# Holo-[acyl-carrier-protein] synthase: an antibody interface, swap by swap

Target, holo-[acyl-carrier-protein] synthase from Mycoplasmatota: MDSIGVDIVEFSRIKEMMNDKFIKRILSVKELELFNSFKSEKRKVEYLAGRFAAKEAYTKVYKKFNEKLNFTDVEVLKDEFGAPYIISKYHPEDEILVSISHSENYAVAMCIKK

Starting binder, an antibody Fv with heavy and light variable domains: VH: QVQLQESGPGLVKPSETLSVTCTVSGGSITSRRYSWGWIRQPPGKGLEWIGSILNSGILGYNPSLKSRVTISVDTSKNQFSLKLSSVTAADTAVYYCARYLTRYYDDSSPPIFIRGDHWGQGTLVTVSS VL: DIQMTQSPSTLSASVGDSVTITCRASQSIYDYLAWYQQKPGKAPKLLIYKADWLQSGVPSRFSGSGSGTEFTLTISSLQPDDFATYYCQQTDKAPLTFGQGTKLEIK

Backbone model:
Amino acid sequence: MDSIGVDIVEFSRIKEMMNDKFIKRILSVKELELFNSFKSEKRKVEYLAGRFAAKEAYTKVYKKFNEKLNFTDVEVLKDEFGAPYIISKYHPEDEILVSISHSENYAVAMCIKK
Amino acid sequence: QVQLQESGPGLVKPSETLSVTCTVSGGSITSRRYSWGWIRQPPGKGLEWIGSILNSGILGYNPSLKSRVTISVDTSKNQFSLKLSSVTAADTAVYYCARYLTRYYDDSSPPIFIRGDHWGQGTLVTVSS
Amino acid sequence: DIQMTQSPSTLSASVGDSVTITCRASQSIYDYLAWYQQKPGKAPKLLIYKADWLQSGVPSRFSGSGSGTEFTLTISSLQPDDFATYYCQQTDKAPLTFGQGTKLEIK
């Protein structure tokens, strides 16, 4: 285990920043489709906050990147049994484990490079 | 390093069953994150996906071949195999096995095959009397 | 099934040229599009996946673009090793269909 990254994102900050431009800067095309499928504002905020926290945590696993990082090129997907993983344009050979948790007011995410 | 190697009969008679096997080394066939597929290429022609399997079972077969295709896994030998029944000359092809990084958006979504990153060298199977 | 239409079928170019190959899907595949290079007698080699993500070990003169139904592979500053056949494959959902191929020949 080489590195750990952690990030906390308050739902109130997500609500303030939420607009089409911000959302499209964070979510990939497929993530955006899932986001748009949620009917409740609460679920949308939780999803976006969790993904934002996960992608921020992902950037903290590495000391630097060789190119400008776009969060749309970092996806949180699942394996066959629902375990979440990062798939990323950056360092594509690395396996990054991710865990995301929510409270009433914020999301936290942790990434571990195996 | 993951490596895939096909082995097959070389020659199969019409109406019989074509059988090819892919041996995986440097990684486990029972991975929850990688699926294992068969692709074929008739001589001088393009590539045709046949089907794929993951730890939980078959992810799909090409509809044009579905009635004749079976893909199976032997975990003790770290192998997966293709059987194609009732073959004709049109089934003459190089048969490739490949590994696909496979993921899901949510619990109910179909699988997404992110990349086909490792391929065997291929084995030619000729269907002829 | 998602049909993948690749063009041109044959392309002639010289070392040092830049070339573009296109691939069109019959319905949206988002960005789940891969590009492969294949030389005679060899297995396909992955170059690009997720439309524009470069596979490890592939030179940066290979690049991809597109989303939805229209995709391109660009090879800048062609090298002798680049003369091969190129295939696109949609990887969004089974059956994982390929384009018909583009043969890149030395002029």
């Amino acid at each position: 285990m080489d590195s750990i990254g952690v990030d906390i994102v308050e739902f109130s900050r997500i609500k303030e920043m939420m607009n089409d431009k911000f959302i499209k800067r964070i979510l990939s095309v497929k993530e955006l489709e899932l986001f748009n499928s949620f009917k409740s504002e609460k679920r949308k905020v939780e999803y976006l906050a969790g993904r934002f926290a996960a992608k921020e945590a992902y950037t903290k696993v590495y000391k630097k990147f060789n190119e400008k990082l776009n969060f749309t090129d970092v996806e949180v997907l699942k394996d066959e049994f629902g375990a979440p993983y990062i798939i990323s344009k950056y360092h594509p050979e690395d396996e990054i484990l991710v865990s995301i948790s929510h409270s009433e007011n914020y999301a936290v995410a942790m990434c571990i490079k195996k | 390093q993951v490596q895939l190697q096909e082995s097959g009969p070389g020659l199969v008679k019409p109406s019989e069953t074509l059988s090819v096997t892919c041996t995986v080394s440097g990684g486990s066939i029972t991975s929850r994150r990688y699926s294992w597929g068969w692709i074929r290429q008739p001589p001088g022609k393009g590539l045709e996906w046949i089907g794929s399997i993951l730890n939980s079972g078959i992810l799909g077969y090409n509809p044009s071949l579905k009635s004749r295709v079976t893909i199976s896994v032997d975990t003790s030998k770290n192998q997966f195999s293709l059987k194609l029944s009732s073959v004709t000359a049109a089934d003459t092809a190089v048969y490739y096995c490949a590994r696909y990084l496979t993921r899901y958006y949510d619990d109910s979504s179909p699988p997404i095959f992110i990349r086909g990153d490792h391929w065997g060298q291929g084995t030619l199977v000729t269907v002829s009397s | 099934d998602i049909q993948m239409t690749q063009s041109p079928s044959t392309l002639s170019a010289s070392v040092g040229d830049s070339v573009t190959i296109t691939c069109r899907a019959s319905q949206s595949i988002y960005d789940y599009l891969a590009w492969y290079q294949q030389k005679p007698g060899k297995a396909p080699k992955l170059l690009i996946y997720k439309a524009d993500w470069l596979q490890s070990g592939v030179p940066s003169r290979f690049s991809g673009s597109g989303s939805g139904t229209e995709f391109t592979l660009t090879i800048s500053s062609l090298q002798p090793d680049d003369f091969a056949t190129y295939y696109c494959q949609q990887t969004d959902k089974a059956p994982l269909t390929f384009g018909q191929g583009t043969k890149l020949e030395i002029k």

The target enzyme attaches the phosphopantetheine arm to acyl carrier protein. Binder residues carry the prefix H: (heavy chain) or L: (light chain); target residues have none. Numbering simply runs along each chain. Structures and outcomes here are computed, not measured: predicted interface scores, not laboratory affinities, decide how each variant is labelled.

The site mixes charge and grease. Acidic residues E33, E75, D79 and E80 sit among basic K30, K78 and K89, with L77, Y85 and I87 offering greasier surface. In the starting model, H:R32 in CDR-H1 forms a salt bridge with D79, and H:Y104 in CDR-H3 pairs backbone to backbone with K78. On the light chain, L:Y30 and L:Y32 in CDR-L1 cover K30, L:K50 in CDR-L2 bridges to E75, and L:W53, also in CDR-L2, lies over D73, I87, S88 and K89.

Each variant is built on the current lead, which at first is the starting binder.

## 1. L:Y49F and L:W53R

Problem: I was wondering whether you might tell me if the L:Y49F and L:W53R change is predicted to make this a weaker binder of the target.

Solution: Yes, a far weaker binder by prediction, so the current lead stays. L:W53 hydrogen-bonds to D73 and packs over D73, I87, S88 and K89, whereas framework L:Y49 only grazes S88 and P92. With both swaps in, the model finds no placement it trusts. Arginine lacks tryptophan's broad aromatic face, which may matter here, but the swaps came together and the blame can't be divided.

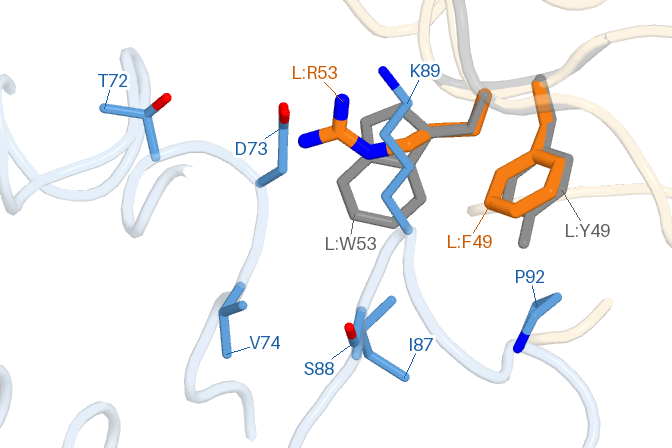
L:W53R and L:Y49F laid onto the earlier design's pose, near T72, D73, V74, I87, S88, K89 and P92, with old side chains gray, new ones orange and target residues blue. Dashes in these pictures mark polar contacts in a single prediction; the text goes by what most predictions agree on, which may be fewer bonds.

## 2. H:Y105D and L:Y49M

Problem: Is the H:Y105D and L:Y49M variant predicted to be a stronger or weaker binder than the current lead?

Solution: Neither; it is predicted to be about on par, and the lead is kept. H:Y105, in CDR-H3, packs on K30 and L77 and hydrogen-bonds to E75. Aspartate keeps only the K30 contact, and nearby H:R103 loses its packing on I87. L:M49 still grazes P92. The likely reading is that the tyrosine's extra contacts are not essential in this setting.

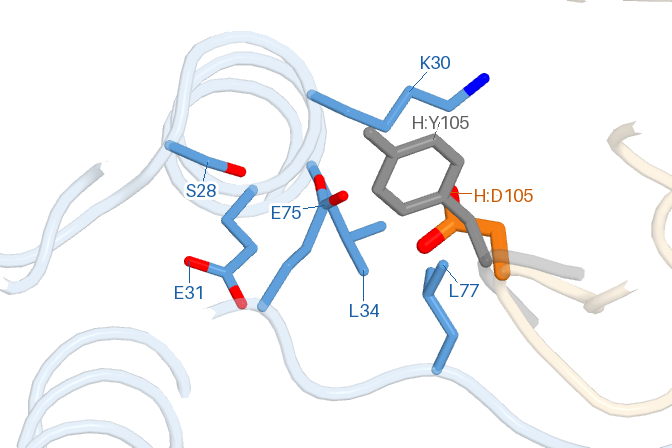
H:Y105D near S28, K30, E31, L34, E75 and L77.

## 3. H:R33S, H:R103N and H:Y105E

Problem: Tell me whether H:R33S, H:R103N and H:Y105E together are predicted to leave the binder binding the target better or worse than the current lead.

Solution: Far worse, by prediction, and the lead is unchanged. H:R33 in CDR-H1 packs on Y85 and bridges to E95, H:R103 packs on L77 and I87, and H:Y105 contacts K30, L77 and E75. The variant yields no reliable pose, so its new contacts can't be read. Serine has no charge to offer E95, one plausible cost among three swaps that are not separated.

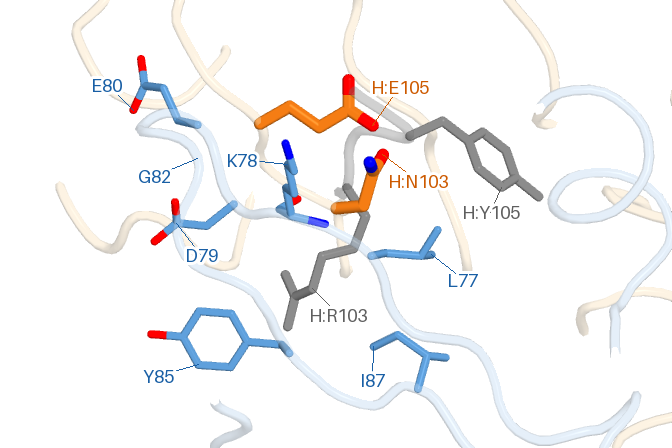
H:Y105E and H:R103N laid onto the earlier design's pose, near L77, K78, D79, E80, G82, Y85 and I87.

## 4. H:T30I, H:G57R and H:R103G

Problem: Imagine a version of this binder that differs from the current lead only by H:T30I, H:G57R and H:R103G. How would its predicted affinity for the target compare?

Solution: Higher predicted affinity than the reference, so all three swaps carry forward. H:R57, in CDR-H2, gains a salt bridge with E80 where glycine had no steady contact. H:G103 gives up the arginine's packing on L77 and I87, yet the H:T102 backbone now hydrogen-bonds to Y85, and H:Y104 adds packing on K78 and a hydrogen bond to E80. Position H:30 touches nothing steadily before or after. The new opposite-charge pair may help, but no single swap is isolated.

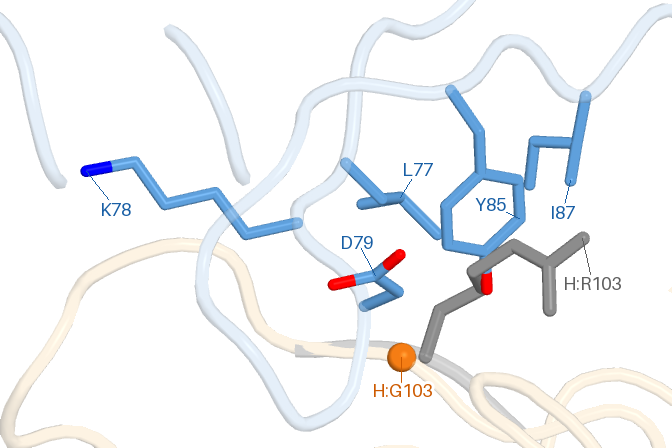
H:R103G near L77, K78, D79, Y85 and I87.

## 5. H:G103P and H:Y105F

Problem: Is the H:G103P and H:Y105F variant predicted to be worse at binding the target than the current lead?

Solution: Yes, it is predicted to be worse, and neither swap is kept. H:P103 packs on L77 and Y85, where glycine made only light contact. H:F105 still covers K30, E31 and L77 and adds L34, but loses the hydrogen bond to E75. Around them, H:T102 loses its bond to Y85, H:Y104 its bond to E80, and H:D107 its salt bridge with K78. H:N55 gains a bond to E80 and H:L101 packs on I87. The added greasy contact probably doesn't repay the lost polar ones.

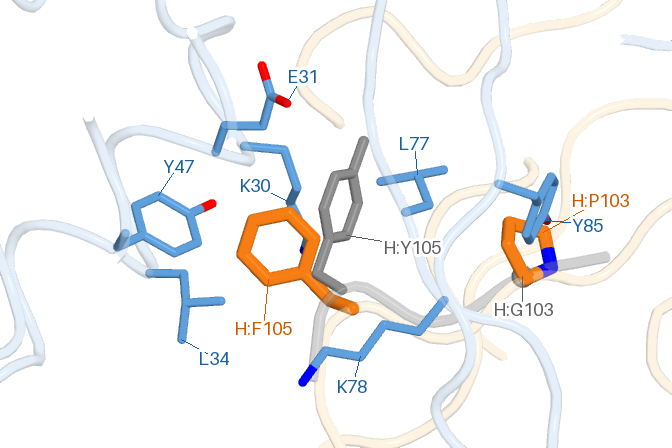
H:Y105F and H:G103P near K30, E31, L34, Y47, L77, K78 and Y85.

## 6. H:R32D and H:L101F

Problem: Does pairing H:R32D with H:L101F reduce predicted binding to the target?

Solution: Yes, the prediction is reduced binding, and the lead stands. H:R32 packs on D79 and F81, bridges to D79, and pairs backbone to backbone with E80. H:L101, in CDR-H3, lightly touches Y85 and I87. In the variant the whole binder settles elsewhere, leaving H:D32 brushing R13 and H:F101 brushing R13 and E16. Aspartate would set negative charge against negative D79, a likely reason to leave the original pose, though H:L101F may contribute.

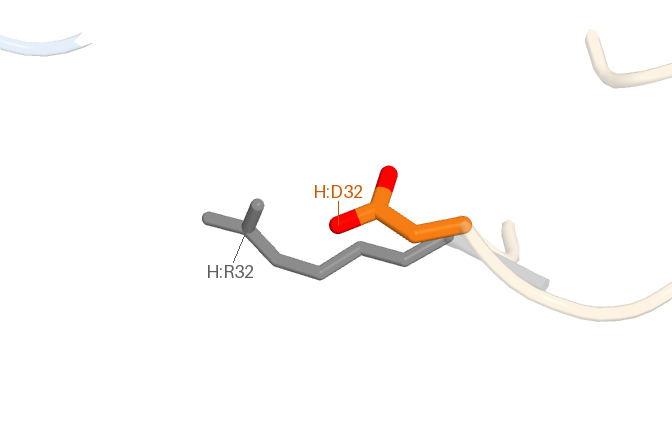
H:R32D, with the old binder laid onto the new pose; no target residue lies close enough to be drawn.

## 7. H:D106F and L:D52P

Problem: Might I ask whether H:D106F with L:D52P is predicted to make this a weaker binder of the target?

Solution: Yes, a weaker binder by prediction, and the lead is retained. H:D106, in CDR-H3, packs on L34. L:D52, in CDR-L2, bridges to K89 while sitting near like-charged D73. The variant adopts a different pose, in which H:F106 packs on T59 and F65 and L:P52 has no steady partner. The greasy phenylalanine may favor that other surface, but the pair leaves this unproven.

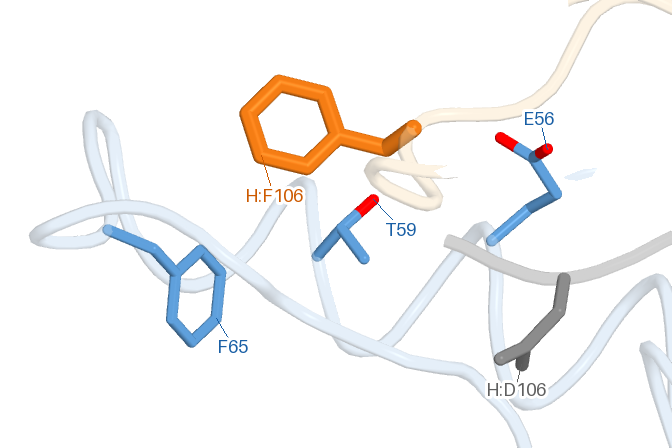
H:D106F, with the old binder laid onto the new pose, near E56, T59 and F65.

## 8. H:Y104G and L:Y30M

Problem: Is the variant with H:Y104G and L:Y30M predicted to be a stronger or weaker binder than the current lead?

Solution: Neither; the prediction is about level, and the lead doesn't change. H:Y104 loses its side-chain packing on K78, D79 and E80 and its bond to E80, but H:G104 keeps the backbone pairing with K78. L:M30 holds K30 and E33 while losing V29 and the tyrosine's hydrogen bond to E33. L:Y32 also loses its bond to E75, and L:D92 its salt bridge with K30; H:I112 gains packing on K30 and L:S56 on P92. The surviving backbone pairing may cushion the losses, though the contacts don't fully explain so even a result.

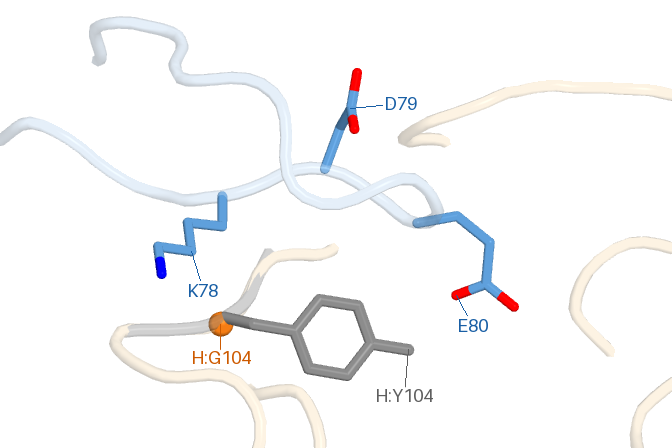
H:Y104G near K78, D79 and E80.

## 9. H:D106N and L:Y32M

Problem: Tell me whether H:D106N and L:Y32M are predicted to leave the binder binding the target better or worse than the current lead.

Solution: Better, by prediction, and both swaps carry forward. H:N106 packs on L34 just as aspartate did. L:M32 only skims K30, losing the tyrosine's packing and its hydrogen bond to E75. H:D107 gains packing on K78, while H:Y104 loses packing on E80. Contacts alone don't account for the gain; shedding a charge beside greasy L34 is one possible reason.

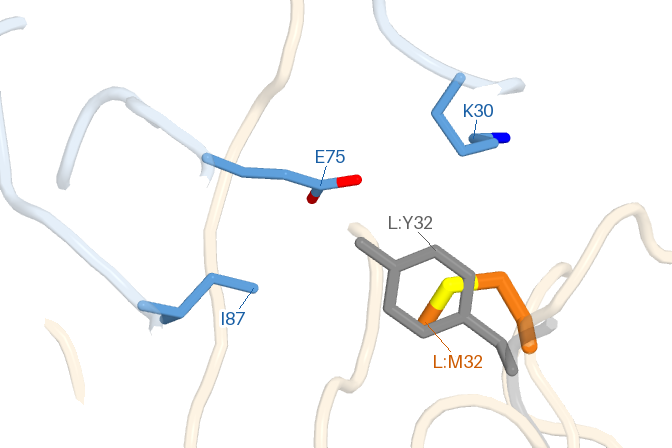
L:Y32M near K30, E75 and I87.

## 10. H:G103L and L:W53N

Problem: Imagine a version of this binder that differs from the current lead only by H:G103L and L:W53N. How would its predicted affinity for the target compare?

Solution: Far lower predicted affinity than the reference, so the lead stays put. The backbone of H:G103 hydrogen-bonds to Y85, and L:W53 bonds to D73 and packs across D73, I87, S88 and K89. No dependable pose emerges once both are swapped. Asparagine is much smaller than tryptophan and not aromatic, so it probably can't cover the same patch, but the leucine could also be at fault.

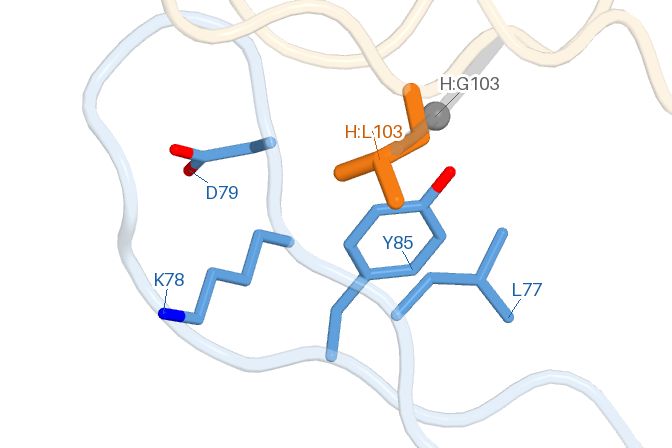
H:G103L laid onto the earlier design's pose, near L77, K78, D79 and Y85.

## 11. H:Y105A and L:M32Y

Problem: Is the H:Y105A and L:M32Y variant predicted to be worse at binding the target than the current lead?

Solution: No, it is predicted to be better, and both swaps carry forward, returning L:32 to its starting tyrosine. H:A105 keeps only K30, dropping E31, L77 and E75, including the hydrogen bond to E75. L:Y32 packs on K30 and makes its own bond to E75. H:Y104 regains E80 packing and L:K50 adds I87, while H:D107 loses packing on K78 and L:D92 its bridge to K30. Perhaps L:Y32 takes over the polar role H:Y105 gave up; the pair can't confirm it.

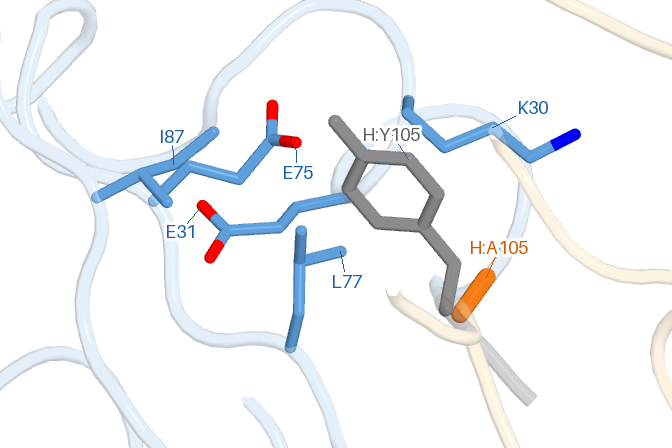
H:Y105A near K30, E31, E75, L77 and I87.

## 12. H:L54R and L:D31F

Problem: Does combining H:L54R with L:D31F reduce predicted binding to the target?

Solution: Yes, the prediction falls steeply, and the lead is unchanged. H:L54, in CDR-H2, packs on E80; arginine still does and adds a salt bridge. L:D31, in CDR-L1, packs on V29 near like-charged E75, and phenylalanine keeps V29 without the charge. H:N55 gains a bond to E80, H:I112 packs on K30, and L:D92 bridges to K30, but H:Y104 loses both its bond to E80 and its packing there. The contact list looks too healthy to explain so large a drop. A second arginine beside H:R57 at E80 may bring some like-charge repulsion.

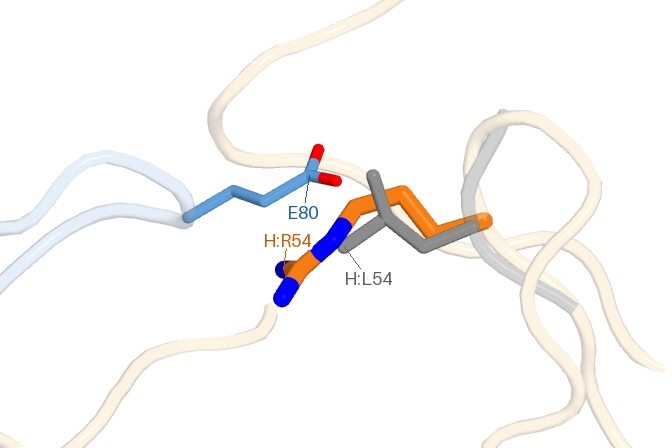
H:L54R near E80.

## 13. H:L54I and L:D52E

Problem: Could you tell me whether H:L54I and L:D52E are predicted to make this a weaker binder of the target?

Solution: Not weaker, just equivalent by prediction; the lead is kept. H:I54 packs on E80 as leucine did. L:E52 loses steady contact, including the uneasy closeness of L:D52 to D73. H:D107 gains packing on K78, and H:Y104 loses it on E80. Isoleucine's similar size and greasiness probably explain why position H:54 accepts it.

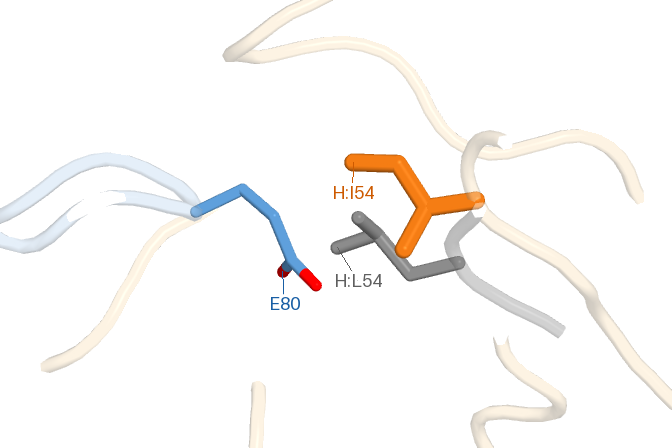
H:L54I near E80.

## 14. H:N106Y and L:K50T

Problem: Is the H:N106Y and L:K50T variant predicted to be a stronger or weaker binder than the current lead?

Solution: Weaker, by prediction, and the lead remains. H:Y106 still packs on L34. L:K50 had bridged to E75 and packed on I87; L:T50 merely brushes E75. New packing of H:D107 on K78 and a salt bridge from L:D92 to K30 don't rescue the prediction. Uncharged threonine can't replace lysine's attraction to E75, a likely cost, though the tyrosine may add its own.

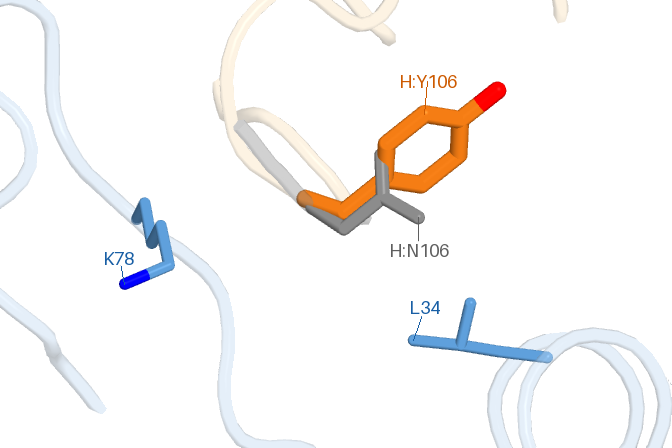
H:N106Y near L34 and K78.

## 15. H:R57M and H:A105I

Problem: Tell me whether H:R57M and H:A105I are predicted to leave the binder binding the target better or worse than the current lead.

Solution: Neither; predicted binding looks about equal, and the lead stays. H:M57 loses the salt bridge and only lightly meets E80. H:I105 packs on K30, E31 and L34, where alanine reached K30 alone. H:I112 also packs on K30 and L:D92 bridges to it, while H:Y104 loses packing on E80. The larger greasy side chain at H:105 may offset the lost charge pair.

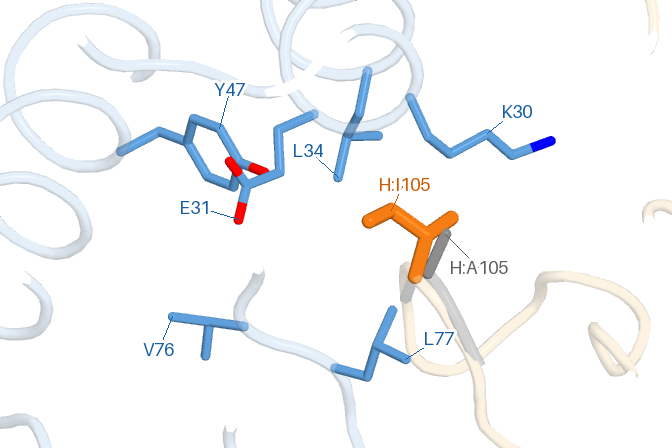
H:A105I near K30, E31, L34, Y47, V76 and L77.

## 16. H:L101F and L:Y30I

Problem: Imagine a version of this binder that differs from the current lead only by H:L101F and L:Y30I. How would its predicted affinity for the target compare?

Solution: Lower predicted affinity than the reference, so neither swap is adopted. H:F101 packs on Y85 and I87, firmer contact than leucine's light touch, and H:R33 gains packing on D79. L:I30 keeps V29 and K30 but loses E33, both packing and hydrogen bond. Isoleucine's side chain can't hydrogen-bond, a possible cost, yet L:Y30M lost the same bond in a variant that held level. The cause stays open.

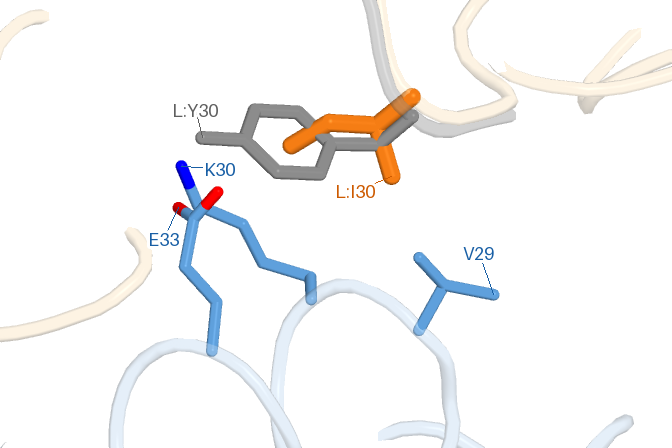
L:Y30I near V29, K30 and E33.

## The final design

The overall best is the lead from variant 11. It differs from the starting binder by H:T30I, H:G57R, H:R103G, H:Y105A and H:D106N, with the light chain back to its starting sequence. It is predicted to bind far better than the start, with a confident modelled interface.

Final binder: VH: QVQLQESGPGLVKPSETLSVTCTVSGGSIISRRYSWGWIRQPPGKGLEWIGSILNSRILGYNPSLKSRVTISVDTSKNQFSLKLSSVTAADTAVYYCARYLTGYANDSSPPIFIRGDHWGQGTLVTVSS VL: DIQMTQSPSTLSASVGDSVTITCRASQSIYDYLAWYQQKPGKAPKLLIYKADWLQSGVPSRFSGSGSGTEFTLTISSLQPDDFATYYCQQTDKAPLTFGQGTKLEIK

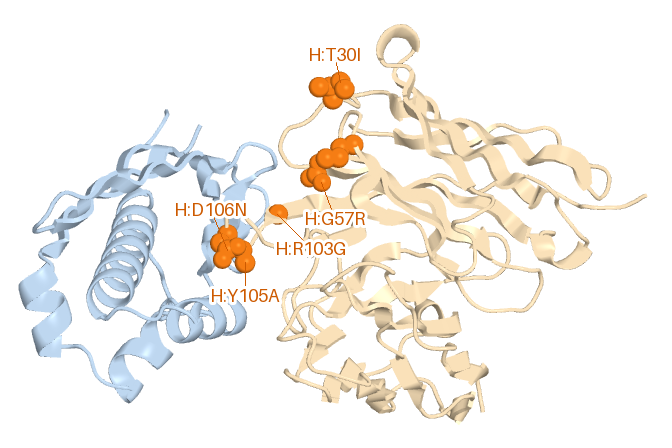
The whole final complex, target pale blue and binder pale orange, with the side chains that differ from the start as orange spheres.

## What this target wants from a binder

The predictions favor an interface anchored by complementary charge and one broad aromatic. Keep a positive side chain at H:32 for D79 and at L:50 for E75; the variants that removed them fared worse, though each carried a second swap. Keep tryptophan at L:53 over D73, I87, S88 and K89: arginine and asparagine there both came with steep losses, again in pairs.

In CDR-H3, glycine looks best at H:103, since proline and leucine each appeared in weaker variants. H:105 is forgiving: alanine sits in the best design and isoleucine looks equal. At H:106, small, neutral asparagine is favored, while variants with phenylalanine or tyrosine did worse. Leucine is the safer choice at H:101, as both variants with phenylalanine there lost ground.

At H:54, a medium greasy residue suits E80, and arginine is a risk. Arginine at H:57 can pair with E80 but seems replaceable. Tyrosine at L:30 and L:32 supplies useful contacts to K30 and its acidic neighbors, although methionine was tolerated at both in some company.

Above all, avoid judging a swap by contacts alone: several variants gained packing or a salt bridge and were still predicted to bind less well.